Biochemist: The target is the HicB family antitoxin of an Enterobacterales toxin-antitoxin system: MAKKPLKLSPVTPRPLEVTTTDHQTGETKPIQIRINPLLHREIKIAATEQGKTITAFLLECYQFWSRMNK

The starting antibody Fv, numbered sequentially along each chain, is: VH: QVQLVQSGAEVKKPGSSVKVSCKASGYISGAYPINWVRQAPGQGLEWIGQIFPLFDIINYNAKFQGRVTITVDKSTTTAYMELSSLRSEDTAVYFCAGAIIIGGGAVMDYWGQGTTVTVSS VL: DIQMTQSPSSLSASVGDRVTITCKASQDISKYLAWYQQKPGKAPKFLIYYADSLGWGVPDRFSGSGSGTDFTLTISSLQPEDFATYFCQQIDSGPLTFGQGTKLEIK

Modelled complex:
């Protein structure tokens, strides 16, 4: 079973950034994606409703996906 | 507050199919995974599967794979679960439940009222 | 699949009693466990997530504890509205699985 973390259609000029840690010092690197404006708005509203940054929300969604695909 | 309202009770013959609807009222069906869970009379809860409409992610319990289809209609904020090739052991109350994602785990916070499906000859 | 085993299957208690229900996972699920309450003819109601964190609006007489494989739900002073069936659920991996339930009845 090969699952991709996110399947997004790049439509908007306003990229979303999802950050991961890849060093033992805790350095971060940006990830940028271009997505449909309606999806961009949905993600922003969902994160705000839960009192989260967009980064925190997306990382939790990734962890959710990862758990269901162990 | 989100409410989930399910379609009414169904009586079905073995070998047929049932399609249960779950309409979300209030804010955002797309941001919450929708789970389907059933409960046979006097029994516990059994997870059937889930859909996360925001990212078009669908997961099924392998026990039901091949017989179950979970979909969502985003324009009506309605999720559907269709179970085919019905047997008497499929007699149960079928619940839809919206999950919130906390710490990477999904917790079923919003539950529909349940739909009784009775399979008898 | 991860099996969830609850103890006891049923329990009689009086208003004011302290009640403890346990849940054991067949493998390490860290703290990815939720508890639900279900009254007859009703859908389950979410109580506790991540083993020990109360859901919004849940009375603080409810508490959860545990990590790994062994988990506990405690009601510190039982109220009349607490007579129900309680389910644990692992939320660590698919397929999501529930304990068989613990029916809490009035003595």
């Amino acid at each position: 079973m090969a699952k991709k973390p996110l399947k997004l259609s790049p439509v908007t000029p306003r990229p979303l950034e999802v950050t991961t840690t890849d060093h033992q010092t805790g350095e971060t690197k940006p990830i940028q994606i271009r997505i449909n404006p309606l999806l961009h708005r949905e993600i922003k509203i969902a994160a705000t409703e839960q009192g989260k940054t967009i980064t925190a929300f997306l990382l939790e969604c990734y962890q959710f996906w990862s758990r269901m695909n162990k | 507050q989100v409410q989930l309202v399910q379609s009414g009770a169904e009586v079905k013959k073995p070998g047929s199919s049932v399609k249960v609807s779950c309409k979300a009222s209030g804010y955002i069906s797309g941001a919450y995974p929708i789970n389907w869970v059933r409960q046979a009379p006097g029994q516990g809860l059994e997870w059937i599967g889930q859909i996360f409409p925001l990212f078009d992610i669908i997961n099924y319990n392998a026990k039901f794979q091949g017989r179950v289809t979970i979909t969502v209609d985003k324009s009506t904020t309605t999720a559907y679960m269709e179970l085919s090739s019905l047997r008497s052991e499929d007699t149960a109350v079928y619940f839809c439940a919206g999950a919130i994602i906390i710490g990477g785990g999904a917790v079923m916070d919003y539950w529909g009222q349940g739909t009784t499906v009775t399979v008898s000859s | 699949d991860i099996q969830m085993t609850q103890s006891p299957s049923s329990l009689s208690a009086s208003v004011g009693d302290r009640v403890t229900i346990t849940c054991k996972a067949s493998q390490d699920i860290s703290k990815y466990l939720a508890w639900y309450q279900q009254k007859p003819g009703k859908a389950p109601k979410f109580l506790i997530y991540y083993a020990d964190s109360l859901g919004w609006g849940v009375p603080d007489r409810f508490s959860g504890s545990g990590s790994g494989t062994d988990f506990t739900l405690t009601i510190s002073s039982l109220q009349p509205e607490d007579f129900a069936t309680y389910f644990c659920q692992q939320i660590d991996s698919g397929p999501l699985t529930f304990g068989q339930g613990t029916k809490l009845e009035i003595k």

Structural biologist: Every structure and binding outcome here is computed, not measured.

Biochemist: What does heavy G103K + light I91S do?

Structural biologist: Heavy G103 grazes target E60 and Q63; light I91 grazes target R67. The modelled interface deteriorates. The new residues make backbone hydrogen bonds to E60 and R67 respectively, but the pose shifts and heavy P33 and F52 leave target F64, which may outweigh the gains.

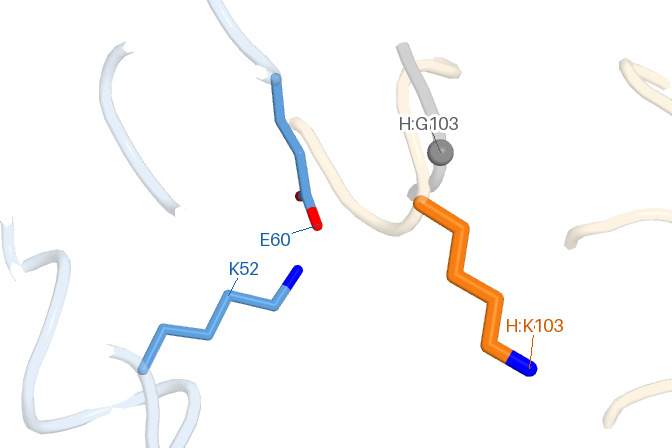
Heavy G103K near target K52 and E60, with old side chains gray, new ones orange and target residues blue. Dashes in these pictures mark polar contacts in a single prediction; a bond that most other predictions lack is treated as absent in the text.

Biochemist: And light D92L?

Structural biologist: The aspartate forms salt bridges with target R67 and K70. Predicted affinity is lower. The variant's pose is too uncertain to interpret, but leucine cannot pair with those positive charges.

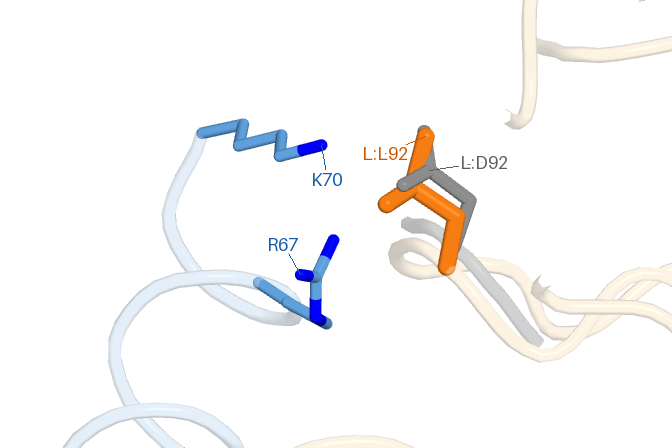
Light D92L laid onto the earlier pose, with target R67 and K70.

Biochemist: What about light Y32L?

Structural biologist: The tyrosine lies against target R67 and hydrogen-bonds to it. This replacement is predicted to be harmless, without helping, so the template stays. Leucine keeps the packing, and in a shifted pose light G94 bonds to R67's backbone, perhaps offsetting the lost bond.

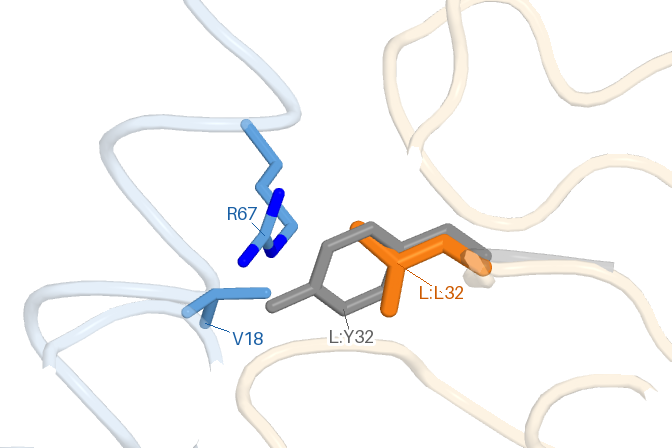
Light Y32L near target V18 and R67, with the old binder laid onto the new pose.

Biochemist: How does heavy N59W fare?

Structural biologist: This CDR-H2 asparagine rests against target M68. The modelled interface improves, and the variant becomes the template. Tryptophan covers target F64, W65 and M68 and hydrogen-bonds to N69, while heavy G104 gains a backbone bond to target R67. A broad ring with a hydrogen-bond donor seems to suit this hydrophobic helix face.

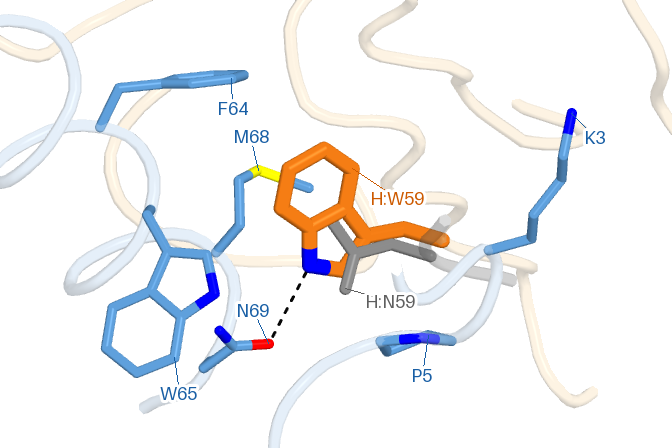
Heavy N59W with target F64, W65, M68 and N69.

Biochemist: Heavy A31F + P33Y + I57S?

Structural biologist: These touch target F57, F64 and W65 respectively. Predicted affinity is much lower. Heavy F31 reaches target L39, I43, F57 and C61, and heavy Y33 keeps F64, but the serine loses W65. The pose shifts, breaking light D92's bridge to target K70. The added bulk may displace the binder, though no replacement is isolated.

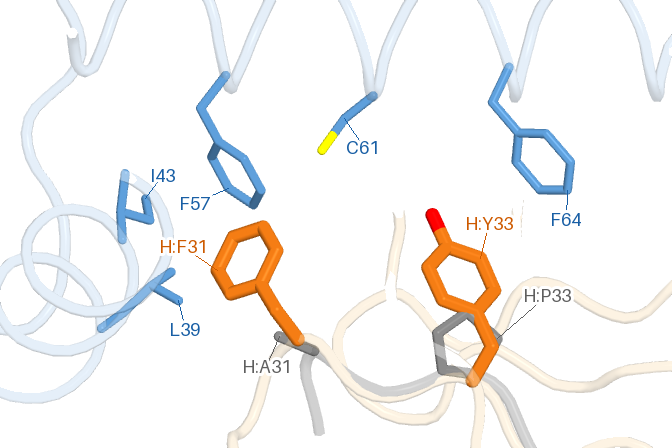
Heavy A31F + P33Y near target F57 and F64, with the old binder laid onto the new pose.

Biochemist: What happens with heavy G30S + light Y32W?

Structural biologist: The glycine's backbone bonds to target E42, and the tyrosine packs and bonds with target R67. The pair is computed to be favorable, and both enter the template. Serine only brushes E42, tryptophan lies against R67, and the shifted pose lets heavy Y27 hydrogen-bond to target E49. Large rings suit arginine, but either replacement could be responsible.

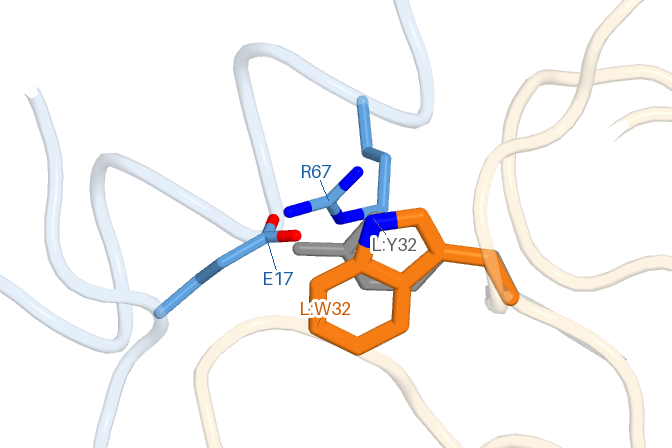
Light Y32W near target E17 and R67, with the old binder laid onto the new pose.

Biochemist: And heavy G104V?

Structural biologist: This CDR-H3 glycine makes backbone hydrogen bonds with target F64 and R67. The replacement is predicted to be harmful. Valine merely grazes R67, heavy I101 and A106 leave F64, and light D92 loses its R67 bridge. The loop probably has little room for a side chain here.

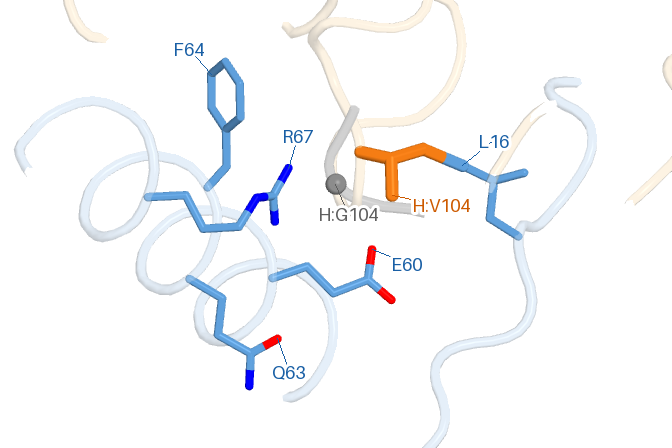
Heavy G104V with target E60, Q63, F64 and R67.

Biochemist: What about heavy G104F + light W32Q?

Structural biologist: The glycine has those same bonds, and the tryptophan covers target R67. The modelled interface deteriorates. Phenylalanine meets target V18 and Q63 and keeps the R67 backbone bond, and glutamine still touches R67. Yet the pose shifts and light D92's bridge to R67 breaks again, possibly a recurring cost of replacing this glycine.

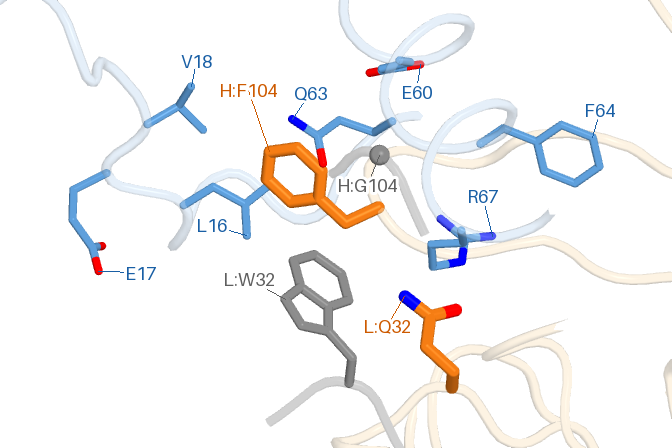
Heavy G104F + light W32Q with target V18, Q63 and R67.

Biochemist: Light Y49W + D92V?

Structural biologist: The framework tyrosine skims target T12 and R14; the aspartate bridges R67 and K70. This is computed to be strongly unfavorable. Tryptophan finds target L8, but valine forms no salt bridges, and heavy G104 loses its backbone bonds. Removing the charge is a likely contributor, given light D92L.

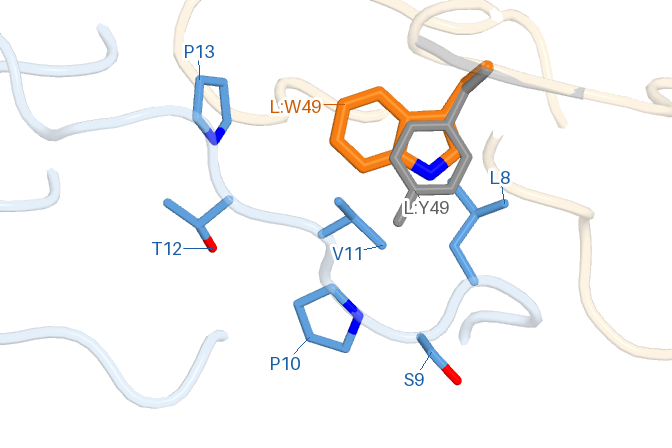
Light Y49W near target L8 and T12, with the old binder laid onto the new pose.

Biochemist: How about heavy L54W + heavy Y110K + light S53V?

Structural biologist: The leucine nestles against target E42, I43 and F57, the tyrosine has no stable contact, and the serine brushes target R14. Predicted affinity is far lower. Tryptophan touches target L39, I43, F57 and C61, while lysine and valine make no lasting contact. The pose shifts and heavy Y27 leaves target E49, so the ring may be too large.

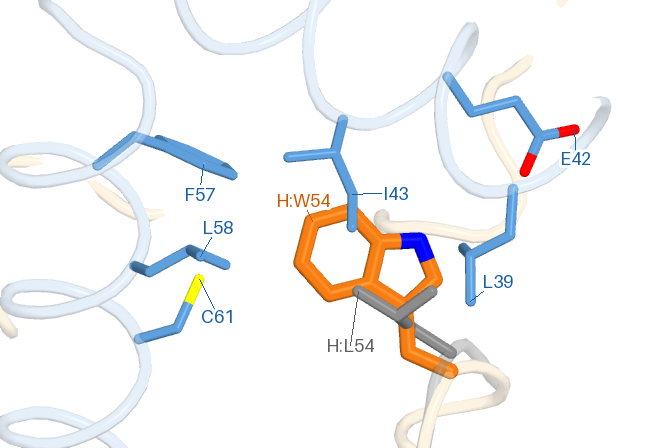
Heavy L54W near target L39, I43 and F57, with the old binder laid onto the new pose.

Biochemist: And heavy L54F + I57V + W59F?

Structural biologist: The leucine sits as before, the isoleucine grazes target W65, and the tryptophan spans target F64, W65, M68 and N69. The modelled interface deteriorates sharply. In a shifted pose, heavy F54 meets target L39, I43 and L58, valine contacts W65, and heavy F59 retains only M68. Losing tryptophan's reach plausibly contributes.

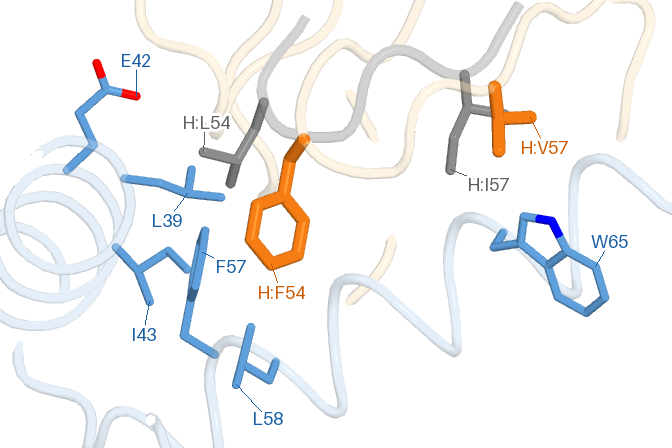
Heavy L54F + I57V with target L39, I43, L58 and W65.

Biochemist: What does light Y49M + D92E + L96E give?

Structural biologist: The tyrosine skims target T12 and R14, the aspartate bridges R67 and K70, and the leucine touches target M68. The combination is predicted to be harmful. Methionine grazes target V11, and light E92 keeps both bridges. Light E96 puts a charge against hydrophobic M68, a possible but unisolated cause.

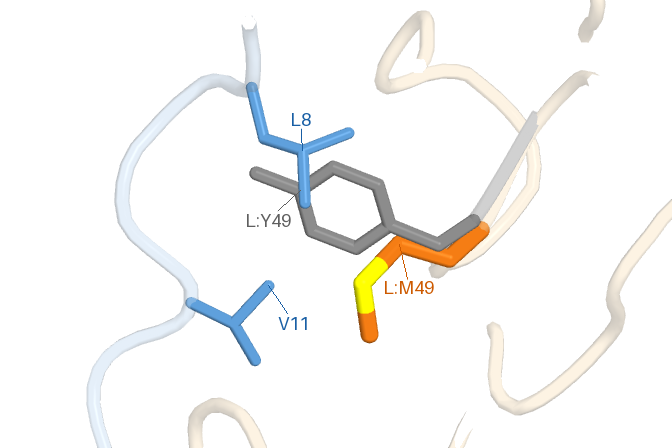
Light Y49M near target L8 and V11, with the old binder laid onto the new pose.

Biochemist: Heavy G103Y + light S30R?

Structural biologist: The glycine's backbone bonds to target E60; the serine has no persistent partner. Predicted affinity is lower. Tyrosine keeps that bond, leans on target R14 and bonds to its backbone. The new arginine, however, sits near target R67, and repulsion may outweigh those gains.

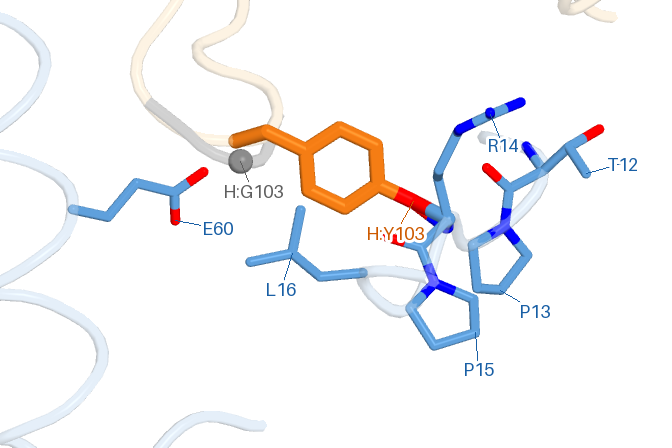
Heavy G103Y with target R14 and E60.

Biochemist: What about heavy F52L + heavy W59N + light S53N?

Structural biologist: The phenylalanine contacts target C61 and F64, the tryptophan covers its helix patch, and the serine brushes target R14. This is computed to be unfavorable. Leucine keeps only F64, heavy N59 only target M68, and light N53 skims target P13 and P15. Reduced aromatic coverage is the likely cost.

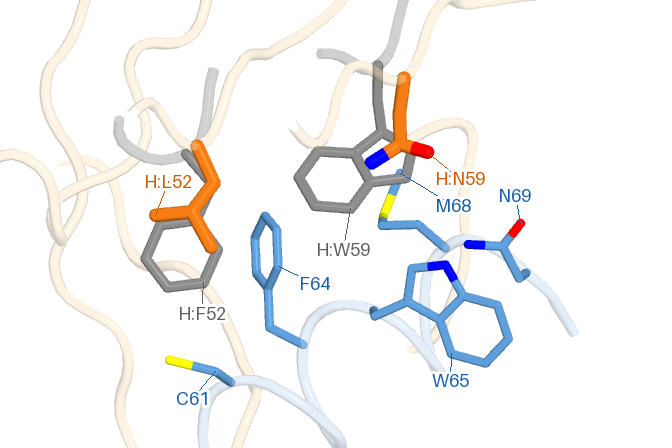
Heavy W59N + F52L with target C61, F64, W65, M68 and N69.

Biochemist: And heavy Y32D + L54I + Y110L?

Structural biologist: Heavy Y32 grazes target L6 and Q50, the leucine meets target E42, I43 and F57, and heavy Y110 has no stable contact. The modelled interface improves, and all three join the template. Aspartate forms a salt bridge with target R14, isoleucine keeps leucine's partners, and heavy L110 brushes R14. As the pose shifts, heavy I100 and D109 also reach R14. Enclosing that arginine may explain the gain, though the replacements share the credit.

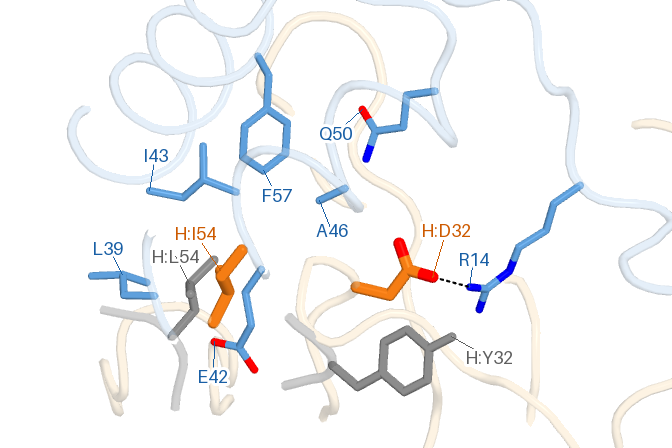
Heavy L54I + Y32D with target R14, E42, I43 and F57.

Biochemist: How does heavy P33I + L110V compare?

Structural biologist: The proline touches target F64, and the leucine brushes target R14. Predicted affinity is lower. The new residues keep those partners, while contacts elsewhere are both gained and lost, leaving no clear explanation.

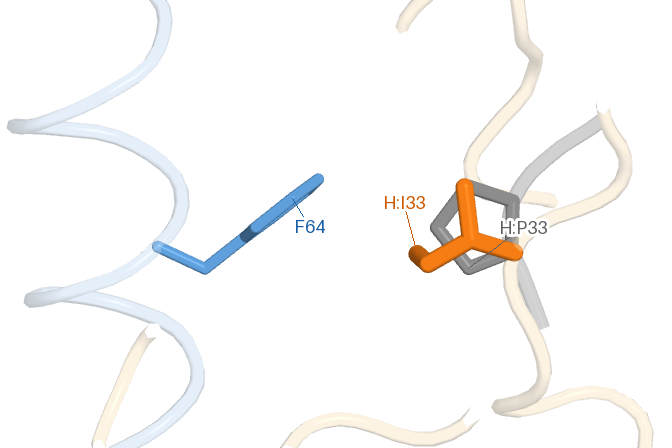
Heavy P33I with target F64.

Biochemist: Which design is best overall?

Structural biologist: The template carrying heavy G30S + Y32D + L54I + N59W + Y110L and light Y32W. Its modelled interface is confident and far better than the starting one: VH: QVQLVQSGAEVKKPGSSVKVSCKASGYISSADPINWVRQAPGQGLEWIGQIFPIFDIIWYNAKFQGRVTITVDKSTTTAYMELSSLRSEDTAVYFCAGAIIIGGGAVMDLWGQGTTVTVSS VL: DIQMTQSPSSLSASVGDRVTITCKASQDISKWLAWYQQKPGKAPKFLIYYADSLGWGVPDRFSGSGSGTDFTLTISSLQPEDFATYFCQQIDSGPLTFGQGTKLEIK

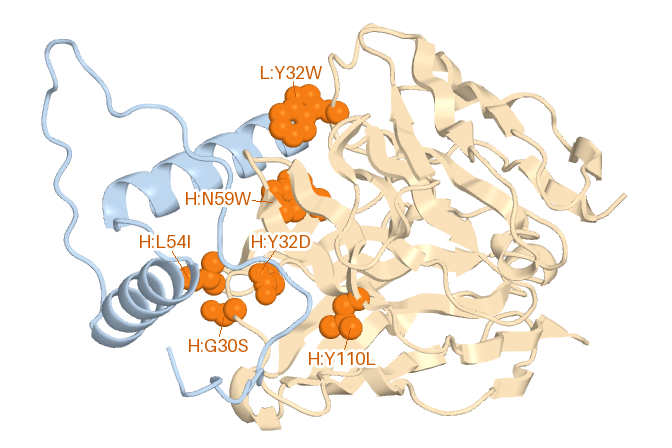
The final complex, with the target pale blue, the binder pale orange and changed side chains as orange spheres.

Biochemist: So what does this target want?

Structural biologist: The predictions favor hydrophobic coverage of its helices: tryptophan at heavy 59 over target F64, W65 and M68, heavy F52 and F55 around target C61, and a medium aliphatic residue at heavy 54 against target I43 and F57. They favor acids facing its positive charges, light D92 for target R67 and K70 and probably heavy D32 for target R14. Light 32 accepts several side chains against R67, with tryptophan in the best design. Keep heavy G104, and probably heavy G103 and P33.

Avoid hydrophobic residues at light 92. Less certainly, since these came in combinations, avoid aromatics at heavy 54, positive charge near target R67 and an acid against target M68.